The target was acylphosphatase: MIGSHISIYGEVQGSGFRSWAKEESLKLNLSGWARKASDGSIEIFVQGEQESVNSFISLCWDGPSFAHVDDVLAQDGQHDEGLVGFEIY

The starting nanobody, numbered sequentially along its chain, was: QVQLVESGGGSVQAGGSLRLSCAASGSISSIYAMAWFRQAPGKGREGVAVINSGGGRYDAVKGRFTISQDNAKNTLYLQMNSLKPEDTAMYYCAATEFVPVSGSPGIYRVKAYWGQGTQVTVSS

Predicted structure:
């Protein structure tokens, strides 16, 4: 079990990116959360099996159809056993 | 730069099999994971299978599709069995690279490379 903090840059806020992230995380059996960040990015945390986390990160370059992704940054994070499901903030 | 070239697509009757190949070339030493995605007409691209450098894999079409790789040839494969009409799509090979961000310890830029795709058509 691993966690990852992901920052998505581009024309991504207001695109349905957080809802898209929730749907994709559930398909991959991941838990986590997504939020808008003040710098215009979308911040995502996902945790689960390493292969599923890495798959999710790769999918972020697609995103929802209205998003235009310019950059994806990832940082390793600690697994949080108290975190269940996927929350949108 | 990384170049990805897919092959092996085509038309097949339902229940049939196809094997897709993806040849990777260029600056491939830093590739972390390779994957297959697909996009049906009028739909978004979706992940099909991923294989990472540690040998772990994810398969969204459990029991029918198998991802594998030949490290000596830098080639990724997707074995597709028991094909159904809903598997009809353009299939894309992708590779991801985690690049350290200068001046930001512990942060990586996730860089993606995509092939041009190969069409798979399954008729009933």
């Amino acid at each position: 079990m691993i966690g990852s903090h992901i920052s998505i840059y581009g024309e991504v806020q207001g695109s349905g990116f957080r809802s898209w992230a929730k749907e994709e995380s559930l398909k991959l059996n991941l838990s986590g959360w997504a939020r808008k960040a003040s710098d215009g990015s979308i911040e995502i945390f996902v945790q689960g099996e390493q292969e599923s986390v890495n798959s999710f990160i790769s999918l972020c370059w697609d995103g929802p159809s209205f998003a235009h992704v310019d950059d994806v940054l990832a940082q390793d994070g600690q697994h949080d056993e108290g975190l269940v499901g996927f929350e949108i903030y | 730069q990384v170049q990805l070239v897919e092959s092996g697509g085509g038309s097949v009757q339902a229940g049939g099999s196809l094997r897709l190949s993806c040849a990777a070339s260029g600056s491939i030493s830093s590739i972390y994971a390779m994957a297959w995605f697909r996009q049906a007409p009028g739909k978004g691209r979706e992940g099909v299978a991923v294989i990472n450098s540690g040998g772990g894999r994810y398969d969204a079409v459990k029991g029918r599709f198998t991802i594998s790789q030949d490290n000596a040839k830098n080639t990724l494969y997707l074995q597709m069995n028991s094909l159904k009409p809903e598997d009809t799509a353009m299939y894309y090979c992708a590779a991801t690279e985690f690049v350290p961000v200068s001046g930001s310890p512990g942060i990586y830029r996730v860089k993606a490379y995509w092939g041009q795709g190969t069409q798979v058509t399954v008729s009933s």

None of these binders was made or tested, so every structure and binding effect is a prediction.

The first mutant combined Asn52→Leu and Tyr58→Arg in CDR2 with Thr96→Val and Ile107→Gly in CDR3. It scored above the start and became the best design so far. Tyr58 had rested on target Leu28, whereas Arg58 formed a salt bridge with target Glu24, despite lying against the like-charged Lys27. With the bulk of Ile107 gone, binder residues 104 to 106 hydrogen-bonded to target Gln75. Either change may have helped, but neither was isolated.

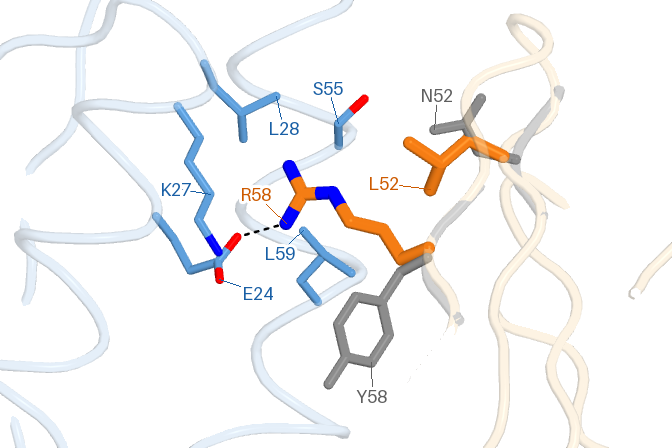
Tyr58→Arg and Asn52→Leu near target Glu24, Lys27 and Ser55, with old side chains gray, new ones orange and target residues blue. In every panel, a dashed line is a polar contact in that particular model; only those that persist from model to model count as bonds in the text.

Gly54→Asn and Arg58→Tyr in CDR2, with Ser104→Tyr in CDR3, scored below the best design so far and were dropped. Tyr104 still hydrogen-bonded to target Gln75, but Tyr58 returned to target Leu28. Its neutral ring could not replace the salt bridge to target Glu24, a plausible reason for the decline.

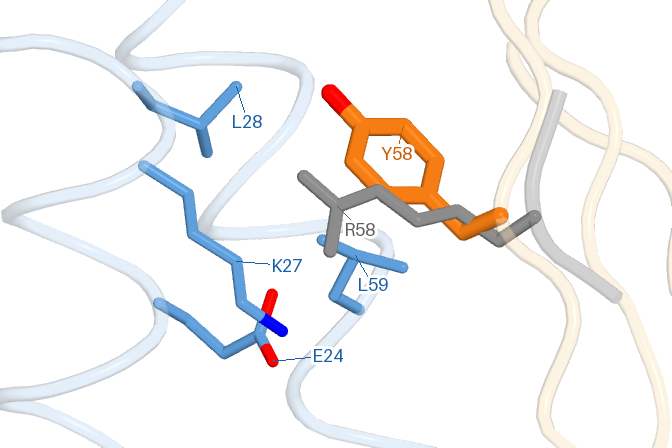
Arg58→Tyr beside target Glu24, Lys27 and Leu28.

Next came Ala33→Tyr in CDR1 with Arg109→Trp, Val110→Leu and Lys111→Leu in CDR3. The set was predicted to be damaging and was discarded. Arg109 had paired with target Asp71, while Val110 had nestled against target Ile57 and Val72. The mutant could not be placed reliably, so lost charge and crowding were only possible explanations.

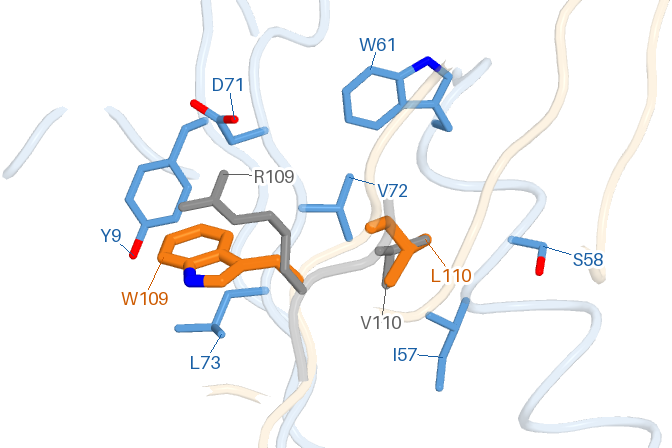
Val110→Leu and Arg109→Trp among target Ile57, Trp61, Asp71 and Val72.

A mutant with Gly54→Asn and Arg57→Lys, both in CDR2, scored above the best design so far and replaced it. Binder Asn54 now leaned on target Glu51, which glycine had only grazed, while position 57 made no lasting contact either way. The added packing may have helped, although the same asparagine had appeared in an earlier losing set.

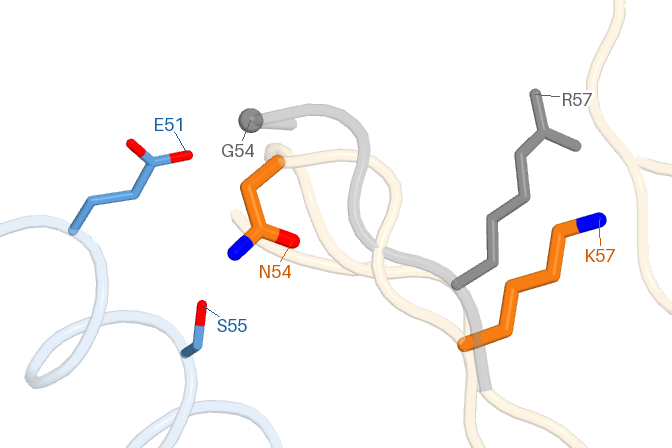
Gly54→Asn and Arg57→Lys, with target Glu51 and Ser55.

Leu52→Asn in CDR2, together with Gly107→Ile and Ala112→Arg in CDR3, was predicted to be damaging and was not kept. Asn52 gained a hydrogen bond to target Glu51, and Arg112 a salt bridge to target Asp62. However, binder positions 50, 52 and 58 all let go of target Leu59, and Ser104 lost its bond to target Gln75. The new polar contacts apparently did not make up for this.

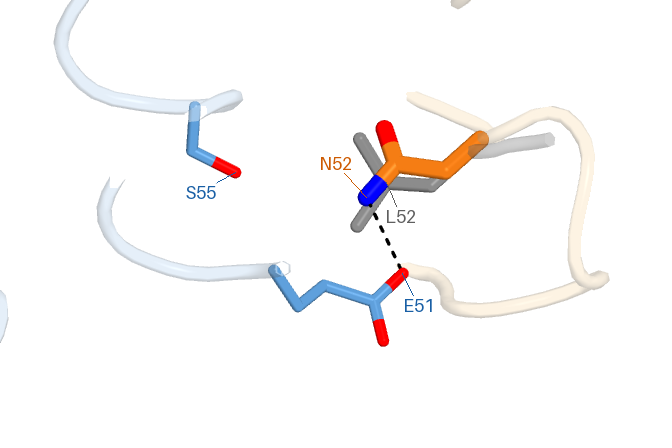
Leu52→Asn next to target Glu51 and Ser55.

With Arg58→Gln in CDR2 and Phe98→Tyr in CDR3, the nanobody scored far below the best design so far, which stood. Glutamine removed the charge facing target Glu24, and tyrosine added a hydroxyl to a ring that had lain against target Asn54 and Ile57. No dependable structure emerged to show which mattered.

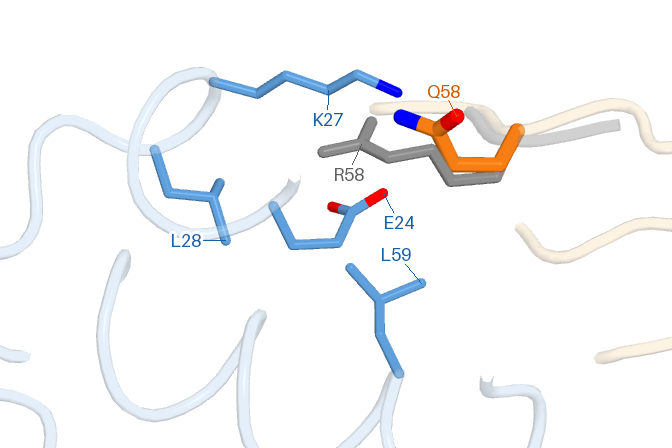
Arg58→Gln overlaid on the earlier pose, near target Glu24, Lys27 and Leu59.

Ala33→Leu in CDR1 was then joined by Gly106→Tyr, Val110→Ile and Ala112→Trp in CDR3. Predicted to be severely damaging, these edits were rejected. Val110 and Ala112 had both fitted against target Trp61, and Gly106 had bonded to the backbone of target Asp76. Every edit added bulk, which suggested crowding, but the binding mode was uncertain.

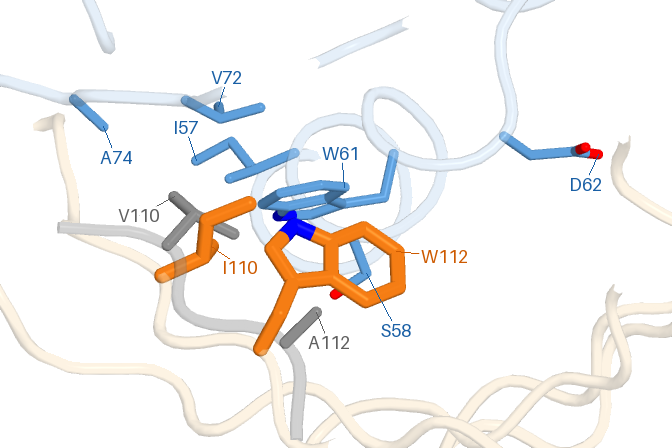
Val110→Ile and Ala112→Trp overlaid on the earlier pose, around target Ile57, Trp61 and Val72.

The mutant carrying Tyr32→Ala in CDR1 and Gly107→Ser and Arg109→Gly in CDR3 scored far below the best design so far and was set aside. Ala32 no longer reached target Asn54. Gly109, having no side chain, gave up both the salt bridge to target Asp71 and the packing on target Leu73, probably a costly loss.

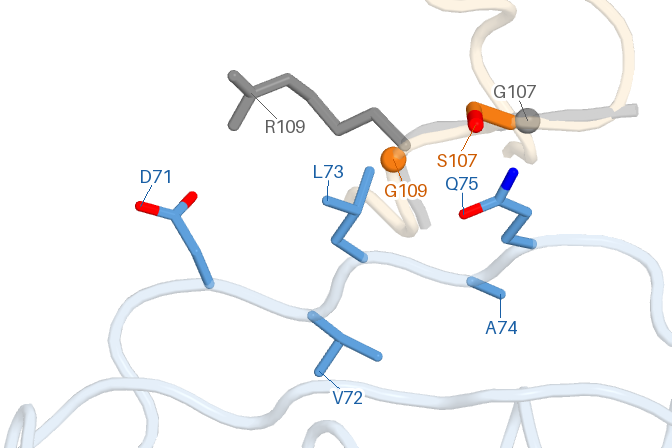
Arg109→Gly and Gly107→Ser along the target from Asp71 to Gln75.

Ala33→Met in CDR1, Arg58→Lys in CDR2 and Lys111→Arg in CDR3 were predicted to be tolerated, scoring about level, and were not adopted. Met33 added packing on target Ser58 and Leu59. Lys58 lost arginine's packing but kept the salt bridge to target Glu24 and added one to target Asp62. Positive charge therefore seemed more important here than exact shape.

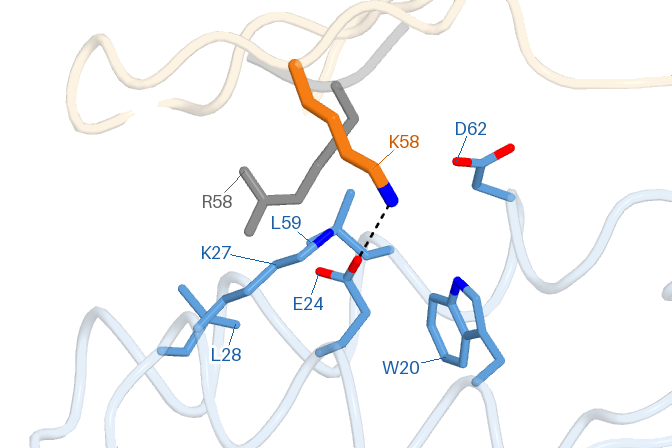
Arg58→Lys with target Glu24, Lys27, Leu59 and Asp62.

Tyr32→His in CDR1, plus Phe98→Lys, Gly107→Gln and Tyr108→Leu in CDR3, scored far below the best design so far and went no further. Phe98 and Tyr108 had both covered target Ile57. A charged lysine would suit that greasy surface poorly, though no trustworthy pose was available to confirm this.

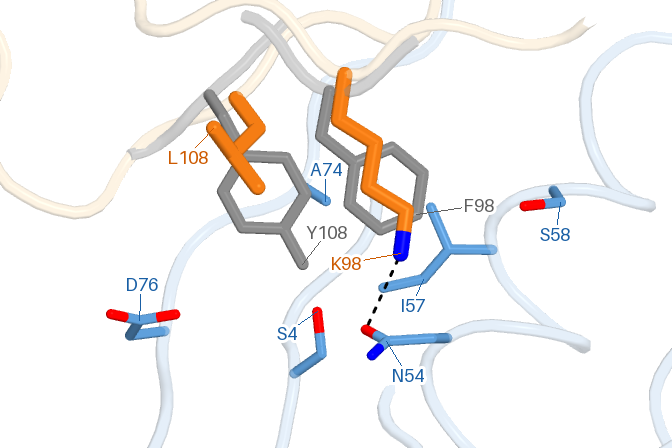
Tyr108→Leu and Phe98→Lys near target Asn54, Ile57 and Ala74.

Another mutant brought together Tyr32→Arg in CDR1 and Ser104→Arg and Tyr108→Val in CDR3. It was predicted to be strongly advantageous and became the best design so far. Arg104 kept the hydrogen bond to target Gln75, Val108 kept the backbone pairing with target Ala74, and Arg109 gained packing on target Asp71. Several other contacts disappeared, including some with target Ile57, so contacts alone did not explain the gain. Extra positive charge may have suited this acidic surface.

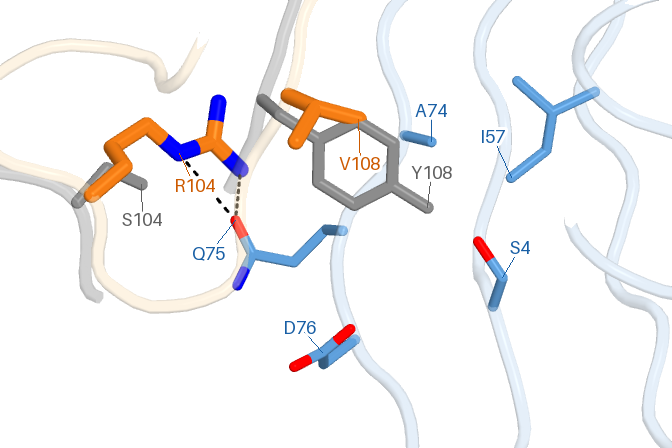
Tyr108→Val and Ser104→Arg beside target Ala74, Gln75 and Asp76.

Pairing Asn54→Tyr in CDR2 with Arg109→Phe in CDR3 gave a mutant that scored far below that design, and it was dropped. Tyr54 gained packing and a hydrogen bond with target Glu51. Phe109, however, lost the salt bridge to target Asp71 and only brushed the strand, which likely outweighed the gain.

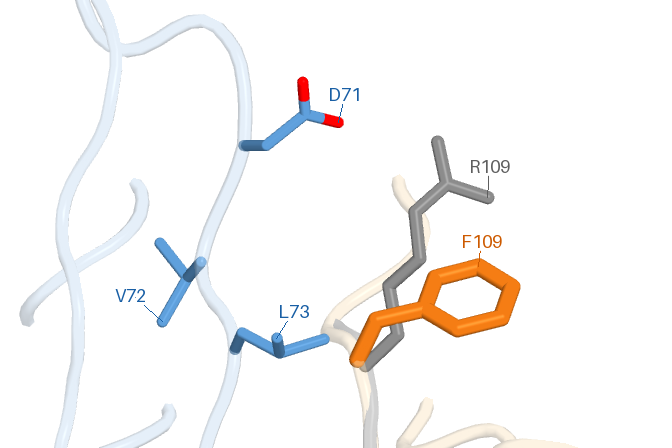
Arg109→Phe facing target Asp71, Val72 and Leu73.

Leu52→Phe in CDR2, with Phe98→Met, Arg109→Lys and Ala112→Val in CDR3, was predicted to be highly damaging and was not retained. The new side chains kept their partners, and Lys109 still formed a salt bridge with target Asp71, though without packing on it. Elsewhere, binder Val50 and Arg58 came away from target Leu59. A looser fit was possible, but these modest differences did not fully explain so large a fall.

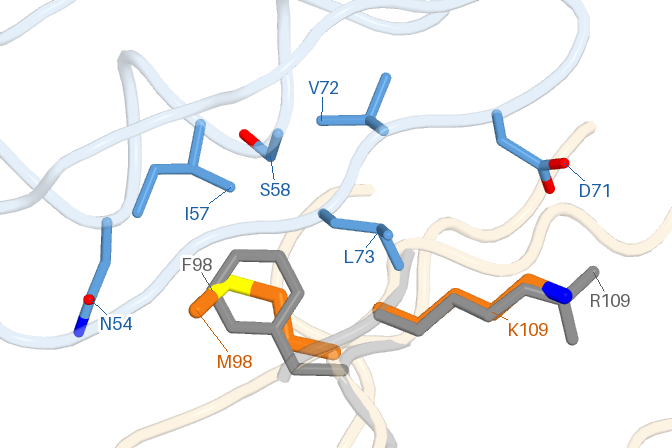
Arg109→Lys and Phe98→Met with target Asn54, Ile57, Asp71 and Leu73.

Arg58→Pro in CDR2 came with Phe98→Met, Gly106→Ala and Val110→Ile in CDR3. This mutant scored far below the best design so far and was discarded. The nanobody shifted on the target, and none of the edited residues held a steady contact. Gone were the salt bridge to target Glu24 and the backbone bonds to target Val72 and Asp76, with no single edit clearly responsible.

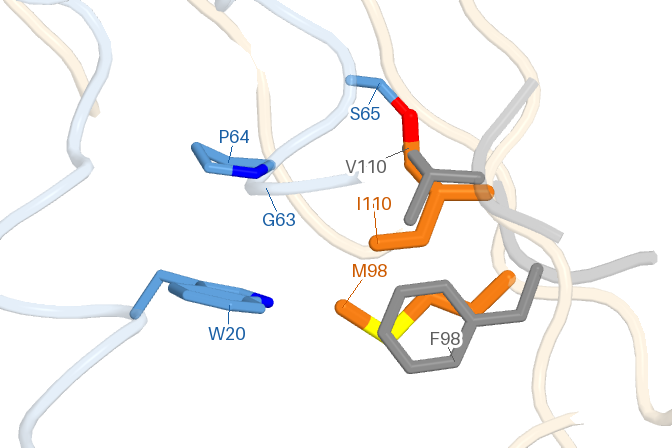
Val110→Ile and Phe98→Met, with the earlier binder overlaid and target Trp20, Gly63, Pro64 and Ser65 drawn.

Within CDR3, Phe98→Asn, Gly107→Leu and Val108→Leu were together predicted to be very damaging, and none was kept. Asn98 hydrogen-bonded to target Asn54 and Ser58, and binder Arg32 gained a salt bridge to target Glu51, while Arg109 lost packing on target Asp71. Polar groups must shed water to form such bonds, so they may have been poor compensation for the phenyl ring.

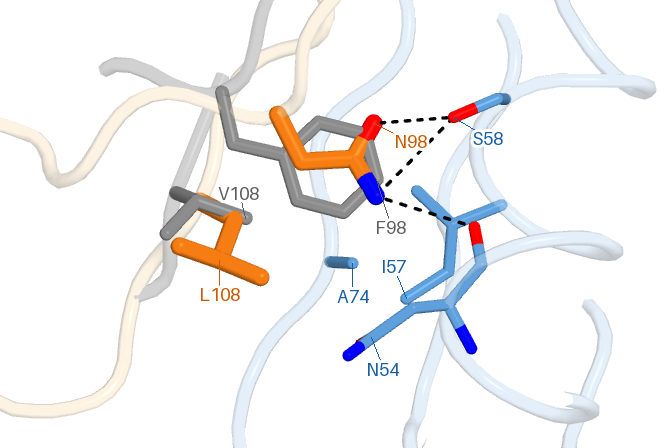
Phe98→Asn and Val108→Leu near target Asn54, Ile57, Ser58 and Ala74.

Arg32→Gly in CDR1, alongside Phe98→Leu and Pro105→Ser in CDR3, scored far below the best design so far, leaving it unchanged. Leu98 touched the same residues as phenylalanine, and Ser105 took over the backbone bond to target Asp76 from Gly106. The contacts offered no clear cause, but losing a positive charge, an aromatic ring or proline's rigidity could each have contributed.

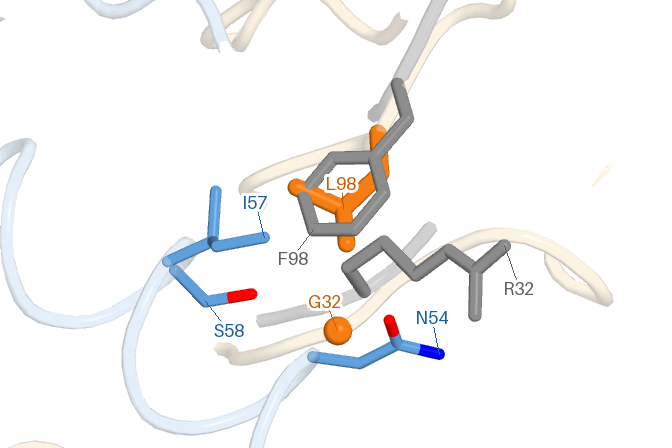
Phe98→Leu and Arg32→Gly beside target Asn54, Ile57 and Ser58.

The combination of Asn54→Met in CDR2 with Gly106→Arg and Val110→Tyr in CDR3 was predicted to be severely damaging and was rejected. Val110 had sat against target Trp61 and Val72, where tyrosine might not fit, and Gly106 may have allowed the loop to bend toward target Asp76. Without a reliable model of the complex, both ideas remained guesses.

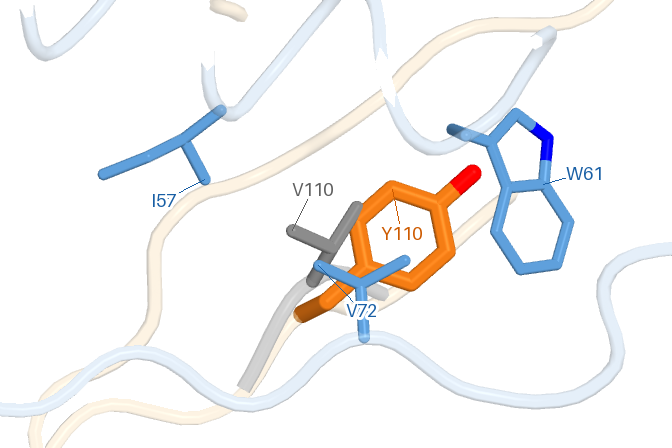
Val110→Tyr overlaid on the earlier pose, among target Ile57, Trp61 and Val72.

Phe98→Ser and Arg109→Tyr, both in CDR3, scored far below the best design so far and were not carried forward. They removed the ring that had covered target Ile57 and the charge that had met target Asp71. The mutant's position was unresolved, but the result matched the other mutants edited at either site.

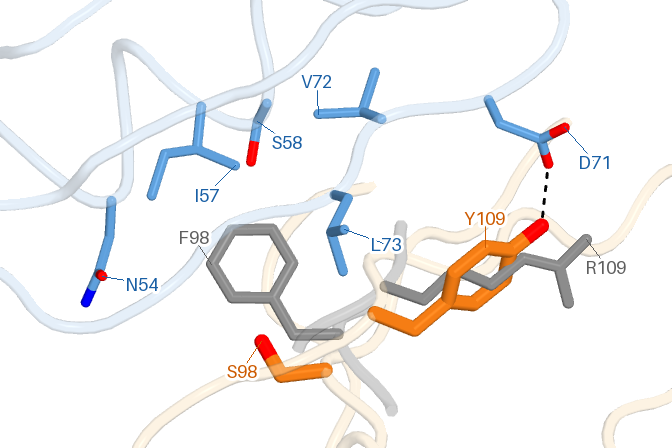
Arg109→Tyr and Phe98→Ser with target Asn54, Ile57, Asp71 and Leu73.

The best design overall carried Tyr32→Arg, Asn52→Leu, Gly54→Asn, Arg57→Lys, Tyr58→Arg, Thr96→Val, Ser104→Arg, Ile107→Gly and Tyr108→Val, and it scored far above the start: QVQLVESGGGSVQAGGSLRLSCAASGSISSIRAMAWFRQAPGKGREGVAVILSNGGKRDAVKGRFTISQDNAKNTLYLQMNSLKPEDTAMYYCAAVEFVPVSGRPGGVRVKAYWGQGTQVTVSS

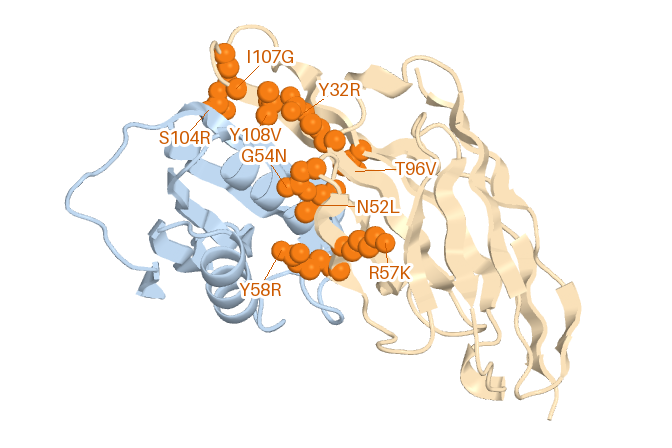
The whole final complex, with the target pale blue, the binder pale orange and side chains that differ from the start as orange spheres.

The predictions favored a CDR3 lying along the target's strand, with the backbones of binder Gly106, Val108 and Val110 bonded to target Asp76, Ala74 and Val72. They favored arginine at binder position 109 opposite target Asp71, and a positive side chain at 58 opposite target Glu24. Nonpolar packing completed the interface: binder Phe98 on target Asn54 and Ile57, binder Val50 and Leu52 on target Leu59, and the compact binder Val110 and Ala112 on target Trp61.

Because the edits came in groups, each preference remained an inference. On that basis, the things to avoid were removing the charge at binder position 58 or 109, replacing Phe98, enlarging 106, 107, 110 or 112, and trading nonpolar packing for extra polar bonds.